# Nanobody mutations at the interface with a tail assembly chaperone

Target, a tail assembly chaperone: MLVKINGKKLHLTTFEVETTVKNVRACLKAQKVFAKLSIAINKVKDDDDQSILDVLTAQENLLDEEEKFLKKILHLSDAQVDKIEDSAPEDVSEFVTDLIGKILQVDDSKSDND

Starting nanobody, numbered sequentially along the chain: EVQLVESGGGLVQPGGSLRLSCAASGFSFFIGASIGWVRRAPGKGEELVARINLGFGNTSYADSVKGRFTISADISKNTAYLQMNSLRVEDTAVYYCAKWHLYNVLRISGADYWGQGTLVTVSS

In silico complex, binder last:
Amino acid sequence: MLVKINGKKLHLTTFEVETTVKNVRACLKAQKVFAKLSIAINKVKDDDDQSILDVLTAQENLLDEEEKFLKKILHLSDAQVDKIEDSAPEDVSEFVTDLIGKILQVDDSKSDND
Amino acid sequence: EVQLVESGGGLVQPGGSLRLSCAASGFSFFIGASIGWVRRAPGKGEELVARINLGFGNTSYADSVKGRFTISADISKNTAYLQMNSLRVEDTAVYYCAKWHLYNVLRISGADYWGQGTLVTVSS
């Protein structure tokens, strides 16, 4: 089964991605990275420098892992990775989570979206 | 155009309840975002009232509202809700819906998008 994702917001093309076990495994790994950051955010306290550092560390790791995920699953060139590096971080995260949702088909609100 | 539109404010007696809604347009809620409410009472600064991570559902609350307010989200409707129970006069404020991406969650001022605000007045 193929899913399509439009990369225009990141100055990329439209991609077709197969829903293989390999690609599903990559999606699950990426979801764990988001979960780790969400957990760190829930524990942060203003007077706890370590909890603040944990959030910053998890944020940096998320940036790294999103880029690796996209490069792997979309077979990006170095030039395309540079375009991700120049993009707003939230746009990259939205693109990643949209792609994960399409591959895993985990969306109770699923409708006829583009 | 990205917008957050609040609704549900109004005048209520002490001890009463209100439910605020925040509908997003121009973008979708996604697992990498948090949404919440910030309130500003007359002559006072901003207070982060409640925040929810959209993917995992973990929440945080100001101490002043714990046990009385509940935040929730329905990703399928692009809408977040704040159920406010046992309202007190001190809860009187303009309530702003706000959205944070995961990289700006440490400060109230880091929110990417803000609603226009909805007034909640708790008075006899």

All structures and binding changes here come from a computational model's assessment of each variant, not from measurement.

## Around the CDR loops

Round 1. The sequence containing N53->Y/K99->F/H101->R is predicted to bind more loosely than the starting nanobody, which remains the parent. In the parent, N53 of CDR2 grazes target S38, while in CDR3 H101 rests against target E90 and K99 has no stable partner. The variant cannot be placed reliably on the target, so the contacts do not reveal which mutation is responsible.

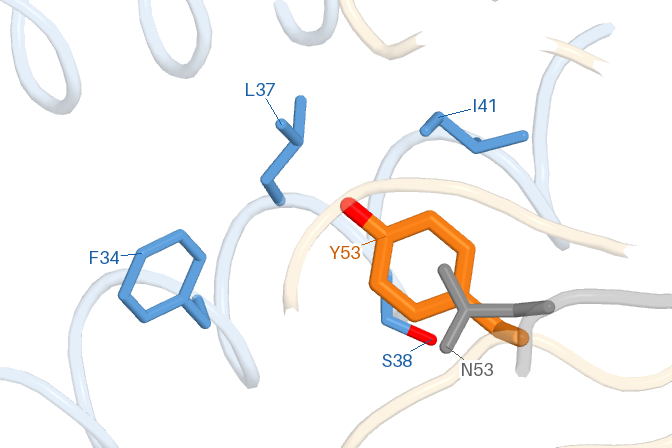
N53->Y, with the old side chain in gray, the new one in orange, and target F34, L37, S38 and I41 in blue. The close-ups each come from a single predicted structure, whose polar contacts are dashed; the text follows the consensus of the predictions, so the two can differ.

Round 2. Variant G32->F/T59->M/N104->Y is modelled as affinity-lowering. The original residues make only light contact: G32 with target F34 and T97, T59 with target N42, and N104 with target Q59. Every replacement is larger, so crowding is plausible, but the variant's placement is too uncertain to confirm it.

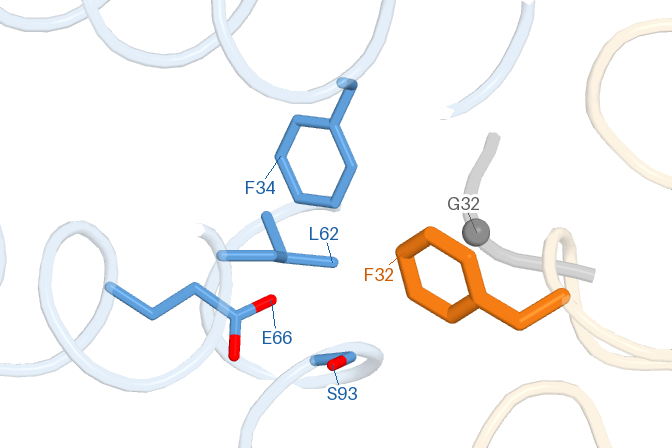
G32->F beside target F34, L62, E66 and S93.

Round 3. The S28->K/I31->F/S34->I variant shows improved predicted binding and becomes the parent. Within CDR1, F31 lies against target Q31 and T97, where I31 met F34 and T97. The new I34 brushes target I41, and K28, like the serine before it, has no steady partner.

Elsewhere, binder L102 trades target F34 for packing and a backbone hydrogen bond with E90, while binder N58 and Y103 lose hydrogen bonds to the target's S38 backbone and S93, respectively. Added hydrophobic surface may help, but no single mutation can be credited.

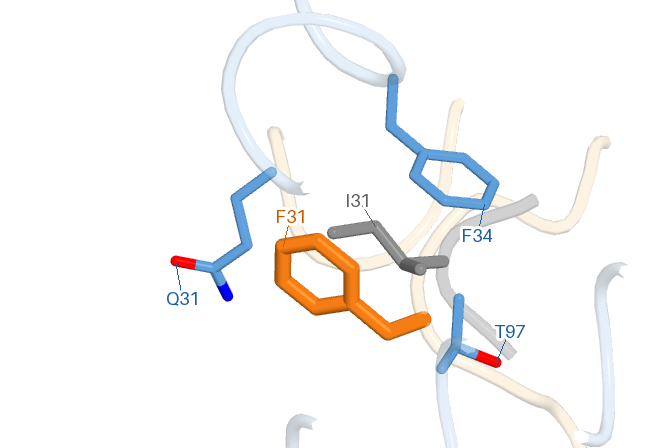
I31->F with target Q31, F34 and T97.

## CDR2 and the helix around target S38

Round 4. According to the structural model, R51->M decreases binding. Arginine and methionine both skim target I41, so the contacts do not explain the loss. Arginine's charge or hydrogen bonding may help organize the nanobody's own loops.

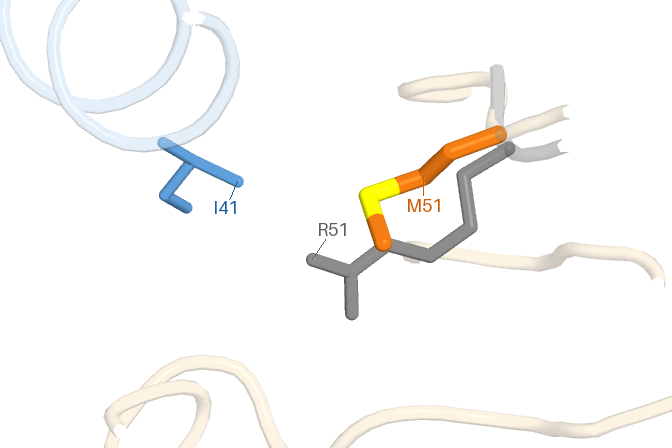
R51->M next to target I41.

Round 5. The sequence containing N58->I is predicted to bind about as tightly as the parent and is not carried forward. Asparagine hydrogen-bonds to target S38, whereas isoleucine lies against S38, I39 and N42. Broader packing appears to offset the lost polar interaction.

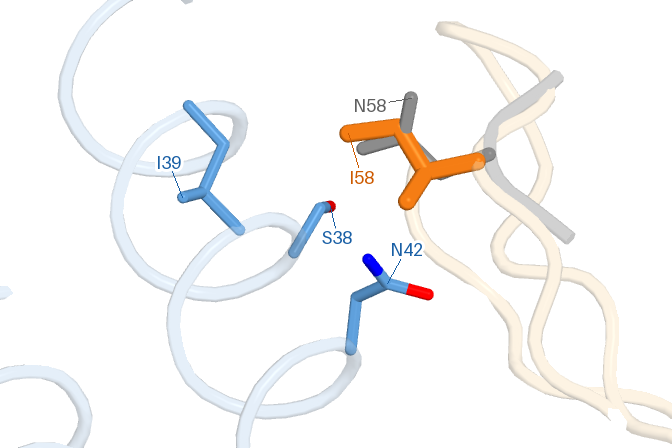
N58->I against target S38, I39 and N42.

## CDR3 and the target's hydrophobic surface

Round 6. Variant W100->Y/L102->P/Y103->L is computed to be strongly affinity-lowering. In the parent, W100 just reaches target E90. Binder L102 contacts target L37 and E90 and hydrogen-bonds through its backbone to Q59 and E90, while binder Y103 covers target Q59, L62, L63 and P89. No dependable complex emerges for the variant. Proline lacks a backbone NH and leucine lacks a broad ring, and either change could unseat the loop.

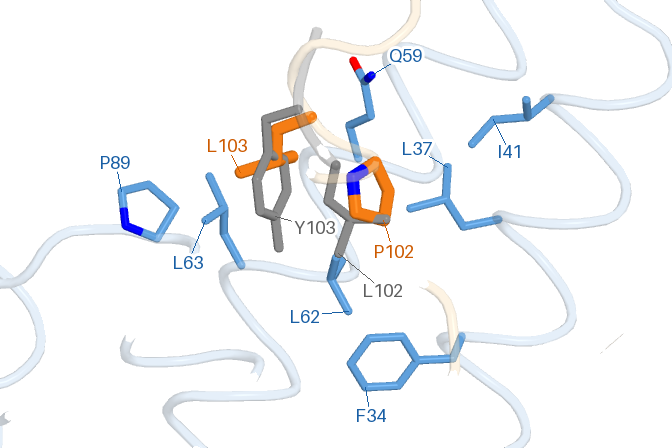
Y103->L and L102->P among target F34, L37, I41, Q59, L62, L63 and P89.

Round 7. The F30->Y/R51->Q/L106->I variant shows greatly reduced predicted binding. In the parent, F30 meets target E94, R51 skims target I41, and L106 sits against target V44 and V55. The new contacts cannot be assigned with confidence. Round 4 makes the loss of arginine a suspect, although the added hydroxyl at 30 or the altered branching at 106 may also matter.

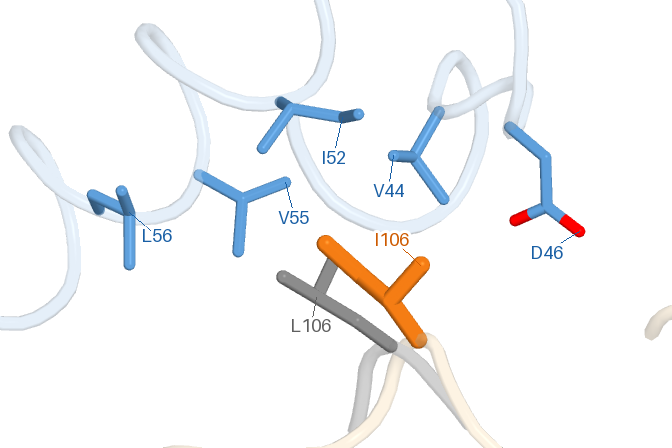
L106->I near target V44, D46, I52, V55 and L56.

Round 8. According to the model, L102->H/Y103->V/V105->I sharply decreases binding. The mutations replace the side chains covering target L37, L62, L63 and P89, along with the valine that touches target I41, and no convincing binding geometry remains. As in round 6, a reasonable inference is that this largely nonpolar surface suits a leucine followed by an aromatic residue.

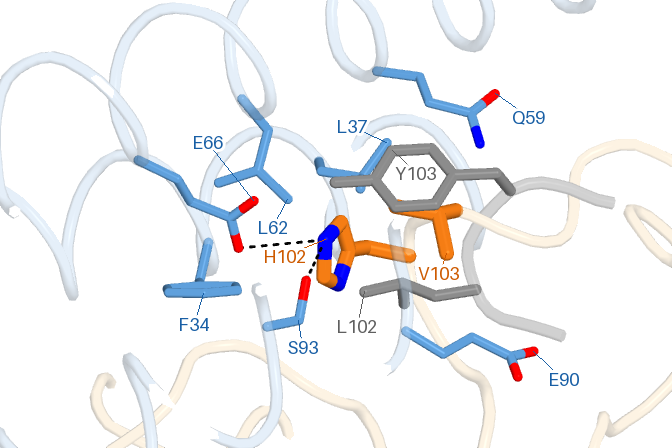
L102->H and Y103->V with target F34, L37, Q59, L62, E66, E90 and S93.

## Binder positions 59 and 103 and their surroundings

Round 9. The sequence containing T59->S/Y103->W is predicted to bind more tightly and becomes the parent. Where T59 only grazed target N42, S59 forms a backbone hydrogen bond to it. W103 keeps the tyrosine's packing partners, extends to target E90, and hydrogen-bonds to target S93 and the P89 backbone.

Binder N58 regains its bond to the target S38 backbone, binder S60 meets target N42, and binder L102 returns from target E90 to F34. A salt bridge between binder K99 and target E90 is lost. The larger indole and smaller serine may together let both loops seat more closely.

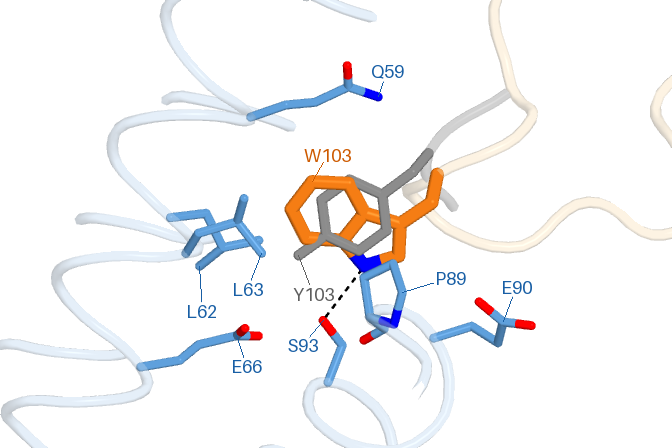
Y103->W among target Q59, L62, L63, E66, P89, E90 and S93.

Round 10. Variant S59->V/L106->V is modelled as strongly affinity-lowering. V59 keeps the backbone bond to target N42, while the shorter V106 retains target V55 but exchanges V44 for I52. Target E90 gains a hydrogen bond from binder H101 but also lies near the like charge of binder D112. Branching at 59, reduced reach at 106 and repulsion could each contribute.

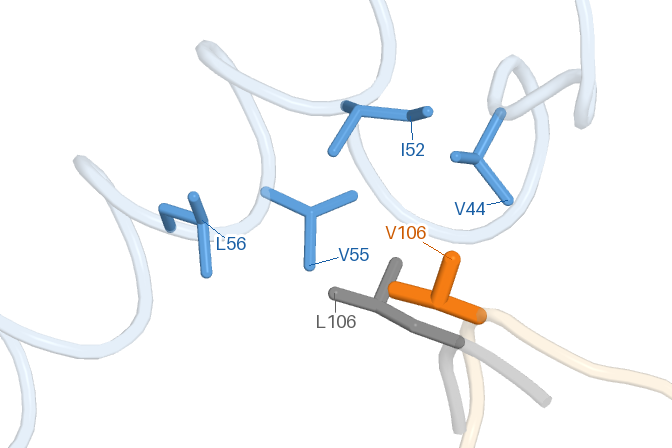
L106->V with target V44, I52, V55 and L56.

Round 11. The S59->T variant shows much weaker predicted binding. The backbone bond to target N42 survives, and binder F56 gains contact with target Q31. However, binder N58 loses its bond to the target S38 backbone, and W103 loses its bonds to target P89 and S93.

This reversion isolates position 59. One extra methyl group apparently shifts the fit as far away as CDR3, suggesting that tryptophan's hydrogen bonds depend on the serine.

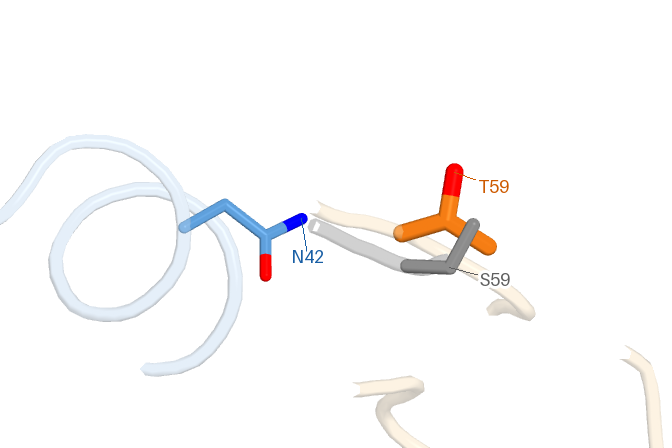
S59->T beside target N42.

Round 12. According to the structural model, F56->Y/S59->K decreases binding. Y56 preserves the ring's contacts with target F34, A35 and S38 and adds a hydrogen bond to the Q31 backbone. K59 loses the bond to target N42 and hardly reaches it. The lysine is a plausible cause, though the tyrosine is not tested alone.

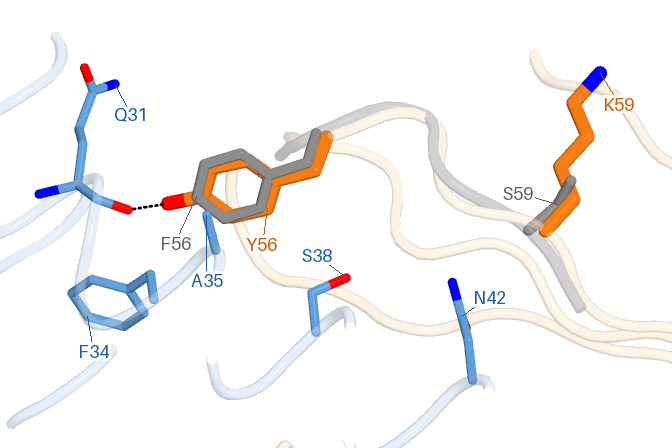
F56->Y and S59->K along target Q31, F34, A35, S38 and N42.

Round 13. The sequence containing S59->D/W103->K is expected to bind far more loosely. The parent's S59 bond to target N42 and W103 packing against target L62, L63 and P89 give way to an uncertain arrangement. Putting a charged lysine against those nonpolar residues is probably costly, and aspartate may add to the loss.

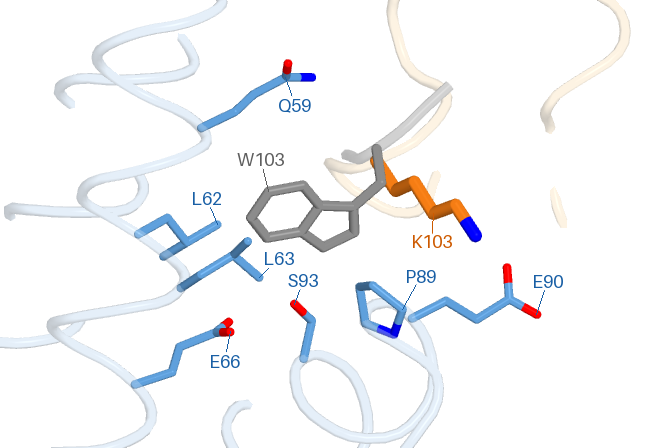
W103->K with target Q59, L62, L63, E66, P89, E90 and S93.

Round 14. Variant S59->H/W103->T is predicted to be strongly affinity-lowering. The model offers no trustworthy contacts to compare with the parent's. Threonine seems too short to span target L62 to P89 as tryptophan does, and histidine adds bulk near target N42.

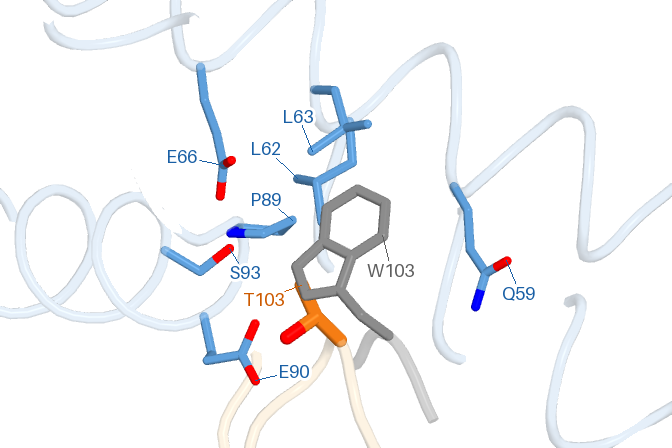
W103->T near target Q59, L62, L63, E66, P89, E90 and S93.

Round 15. The F56->Y/W103->F variant shows reduced computed binding. F103 still covers target Q59, L62, L63 and P89, but loses the E90 contact and the indole's hydrogen bonds. Y56 keeps target F34 and A35 but leaves S38.

Binder F31, N58 and L102 also lose contacts, while target E90 regains its bonds to binder K99 and L102 and approaches the like-charged D112. The loss is milder than in the rounds with nonaromatic residues at 103, consistent with a ring preserving the basic fit.

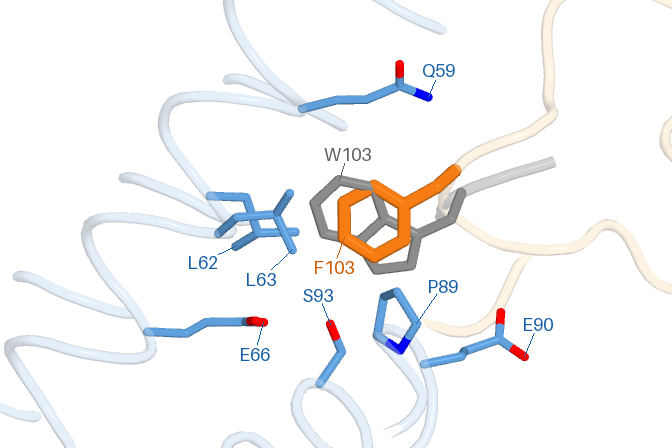
W103->F among target Q59, L62, L63, E66, P89, E90 and S93.

Round 16. According to the model, S59->N/H101->S/W103->N greatly decreases binding. The parent's H101 and W103 both lean on target E90, and with small polar residues in their place the variant has no well-defined position. Lost packing surface is a likely cause, but it cannot be separated from the change beside target N42.

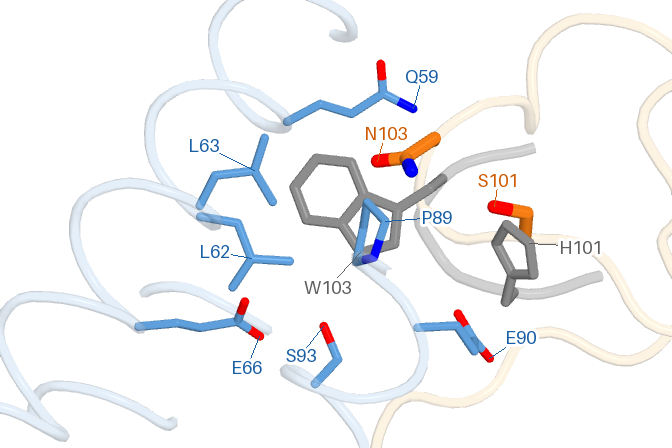
W103->N and H101->S with target Q59, L62, L63, E66, P89, E90 and S93.

## CDR1 and the helix around target T97

Round 17. The sequence containing F30->N is predicted to bind much more tightly and becomes the parent. By this stage F30 only brushes target E94, and N30 makes similarly light contact with target T97. The gains appear elsewhere: binder K28 forms a salt bridge with target D98, and binder F56 reaches target Q31. Removing a bulky, little-used ring may let CDR1 settle so that the lysine from round 3 finds a partner.

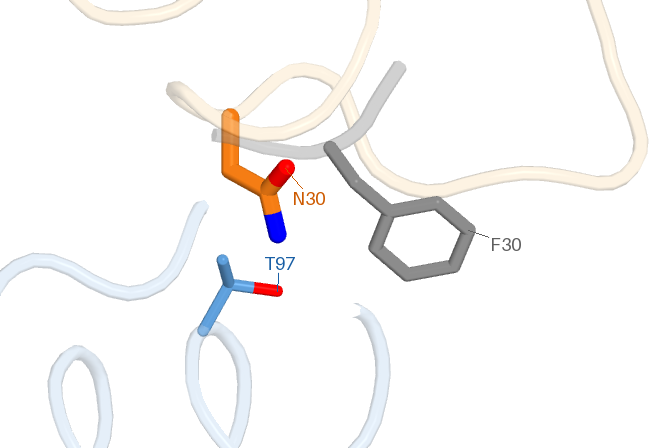
F30->N near target T97, with the old binder laid onto the new pose.

Round 18. Variant N30->R/S59->R is modelled as strongly affinity-lowering. R30 lies against target E94 and forms a salt bridge with D98, but binder K28 loses its own bridge to that residue. Binder F31 loses contact with target Q31 and I100, and R59 lacks the backbone bond to target N42. The new charge pair seems merely to replace an existing one, and either arginine could be disturbing the fit.

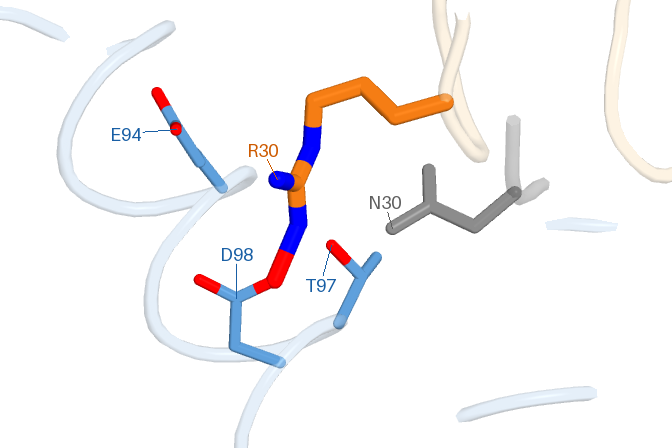
N30->R with target E94, T97 and D98.

## The whole interface

The best design is the parent from round 17. It carries S28->K/F30->N/I31->F/S34->I/T59->S/Y103->W, has a confidently modelled interface, and is predicted to bind far better than the start.

Final sequence: EVQLVESGGGLVQPGGSLRLSCAASGFKFNFGAIIGWVRRAPGKGEELVARINLGFGNSSYADSVKGRFTISADISKNTAYLQMNSLRVEDTAVYYCAKWHLWNVLRISGADYWGQGTLVTVSS

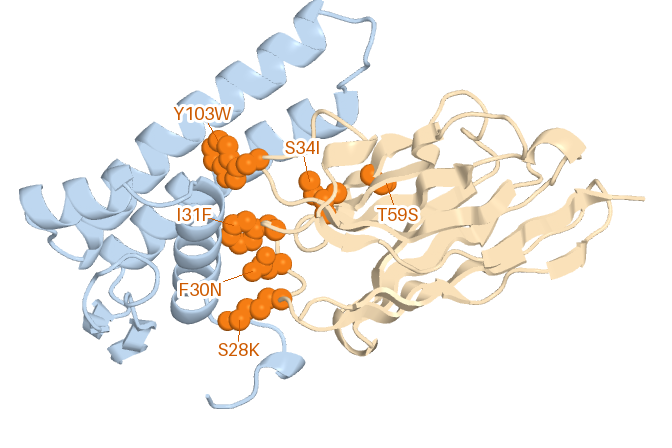
The final complex, with the target in pale blue, the binder in pale orange, and side chains that differ from the start as orange spheres.

The predictions favor a hydrophobic CDR3 laid across the target's helices. Binder W103 covers target L62, L63 and P89 while hydrogen-bonding nearby. Around it, H101 meets target E90, L102 meets target F34 and L37, V105 meets target I41, and L106 meets target V55 and L56.

In CDR2 they favor an aromatic F56, retention of R51, and a small serine at 59 beside target N42. Binder N53 and N58 hydrogen-bond to target S38, although isoleucine serves about equally at 58. In CDR1, the preferred combination has F31 and I34 for packing, a compact asparagine at 30, and K28 paired with target D98.

The changes to avoid, on these predictions, are threonine at 59 alongside W103, methionine at 51 and a return to phenylalanine at 30. Other residues larger than serine at 59, nonaromatic residues at 103, and replacements of L102 or L106 also fare poorly, although they are tested only in combination with other mutations.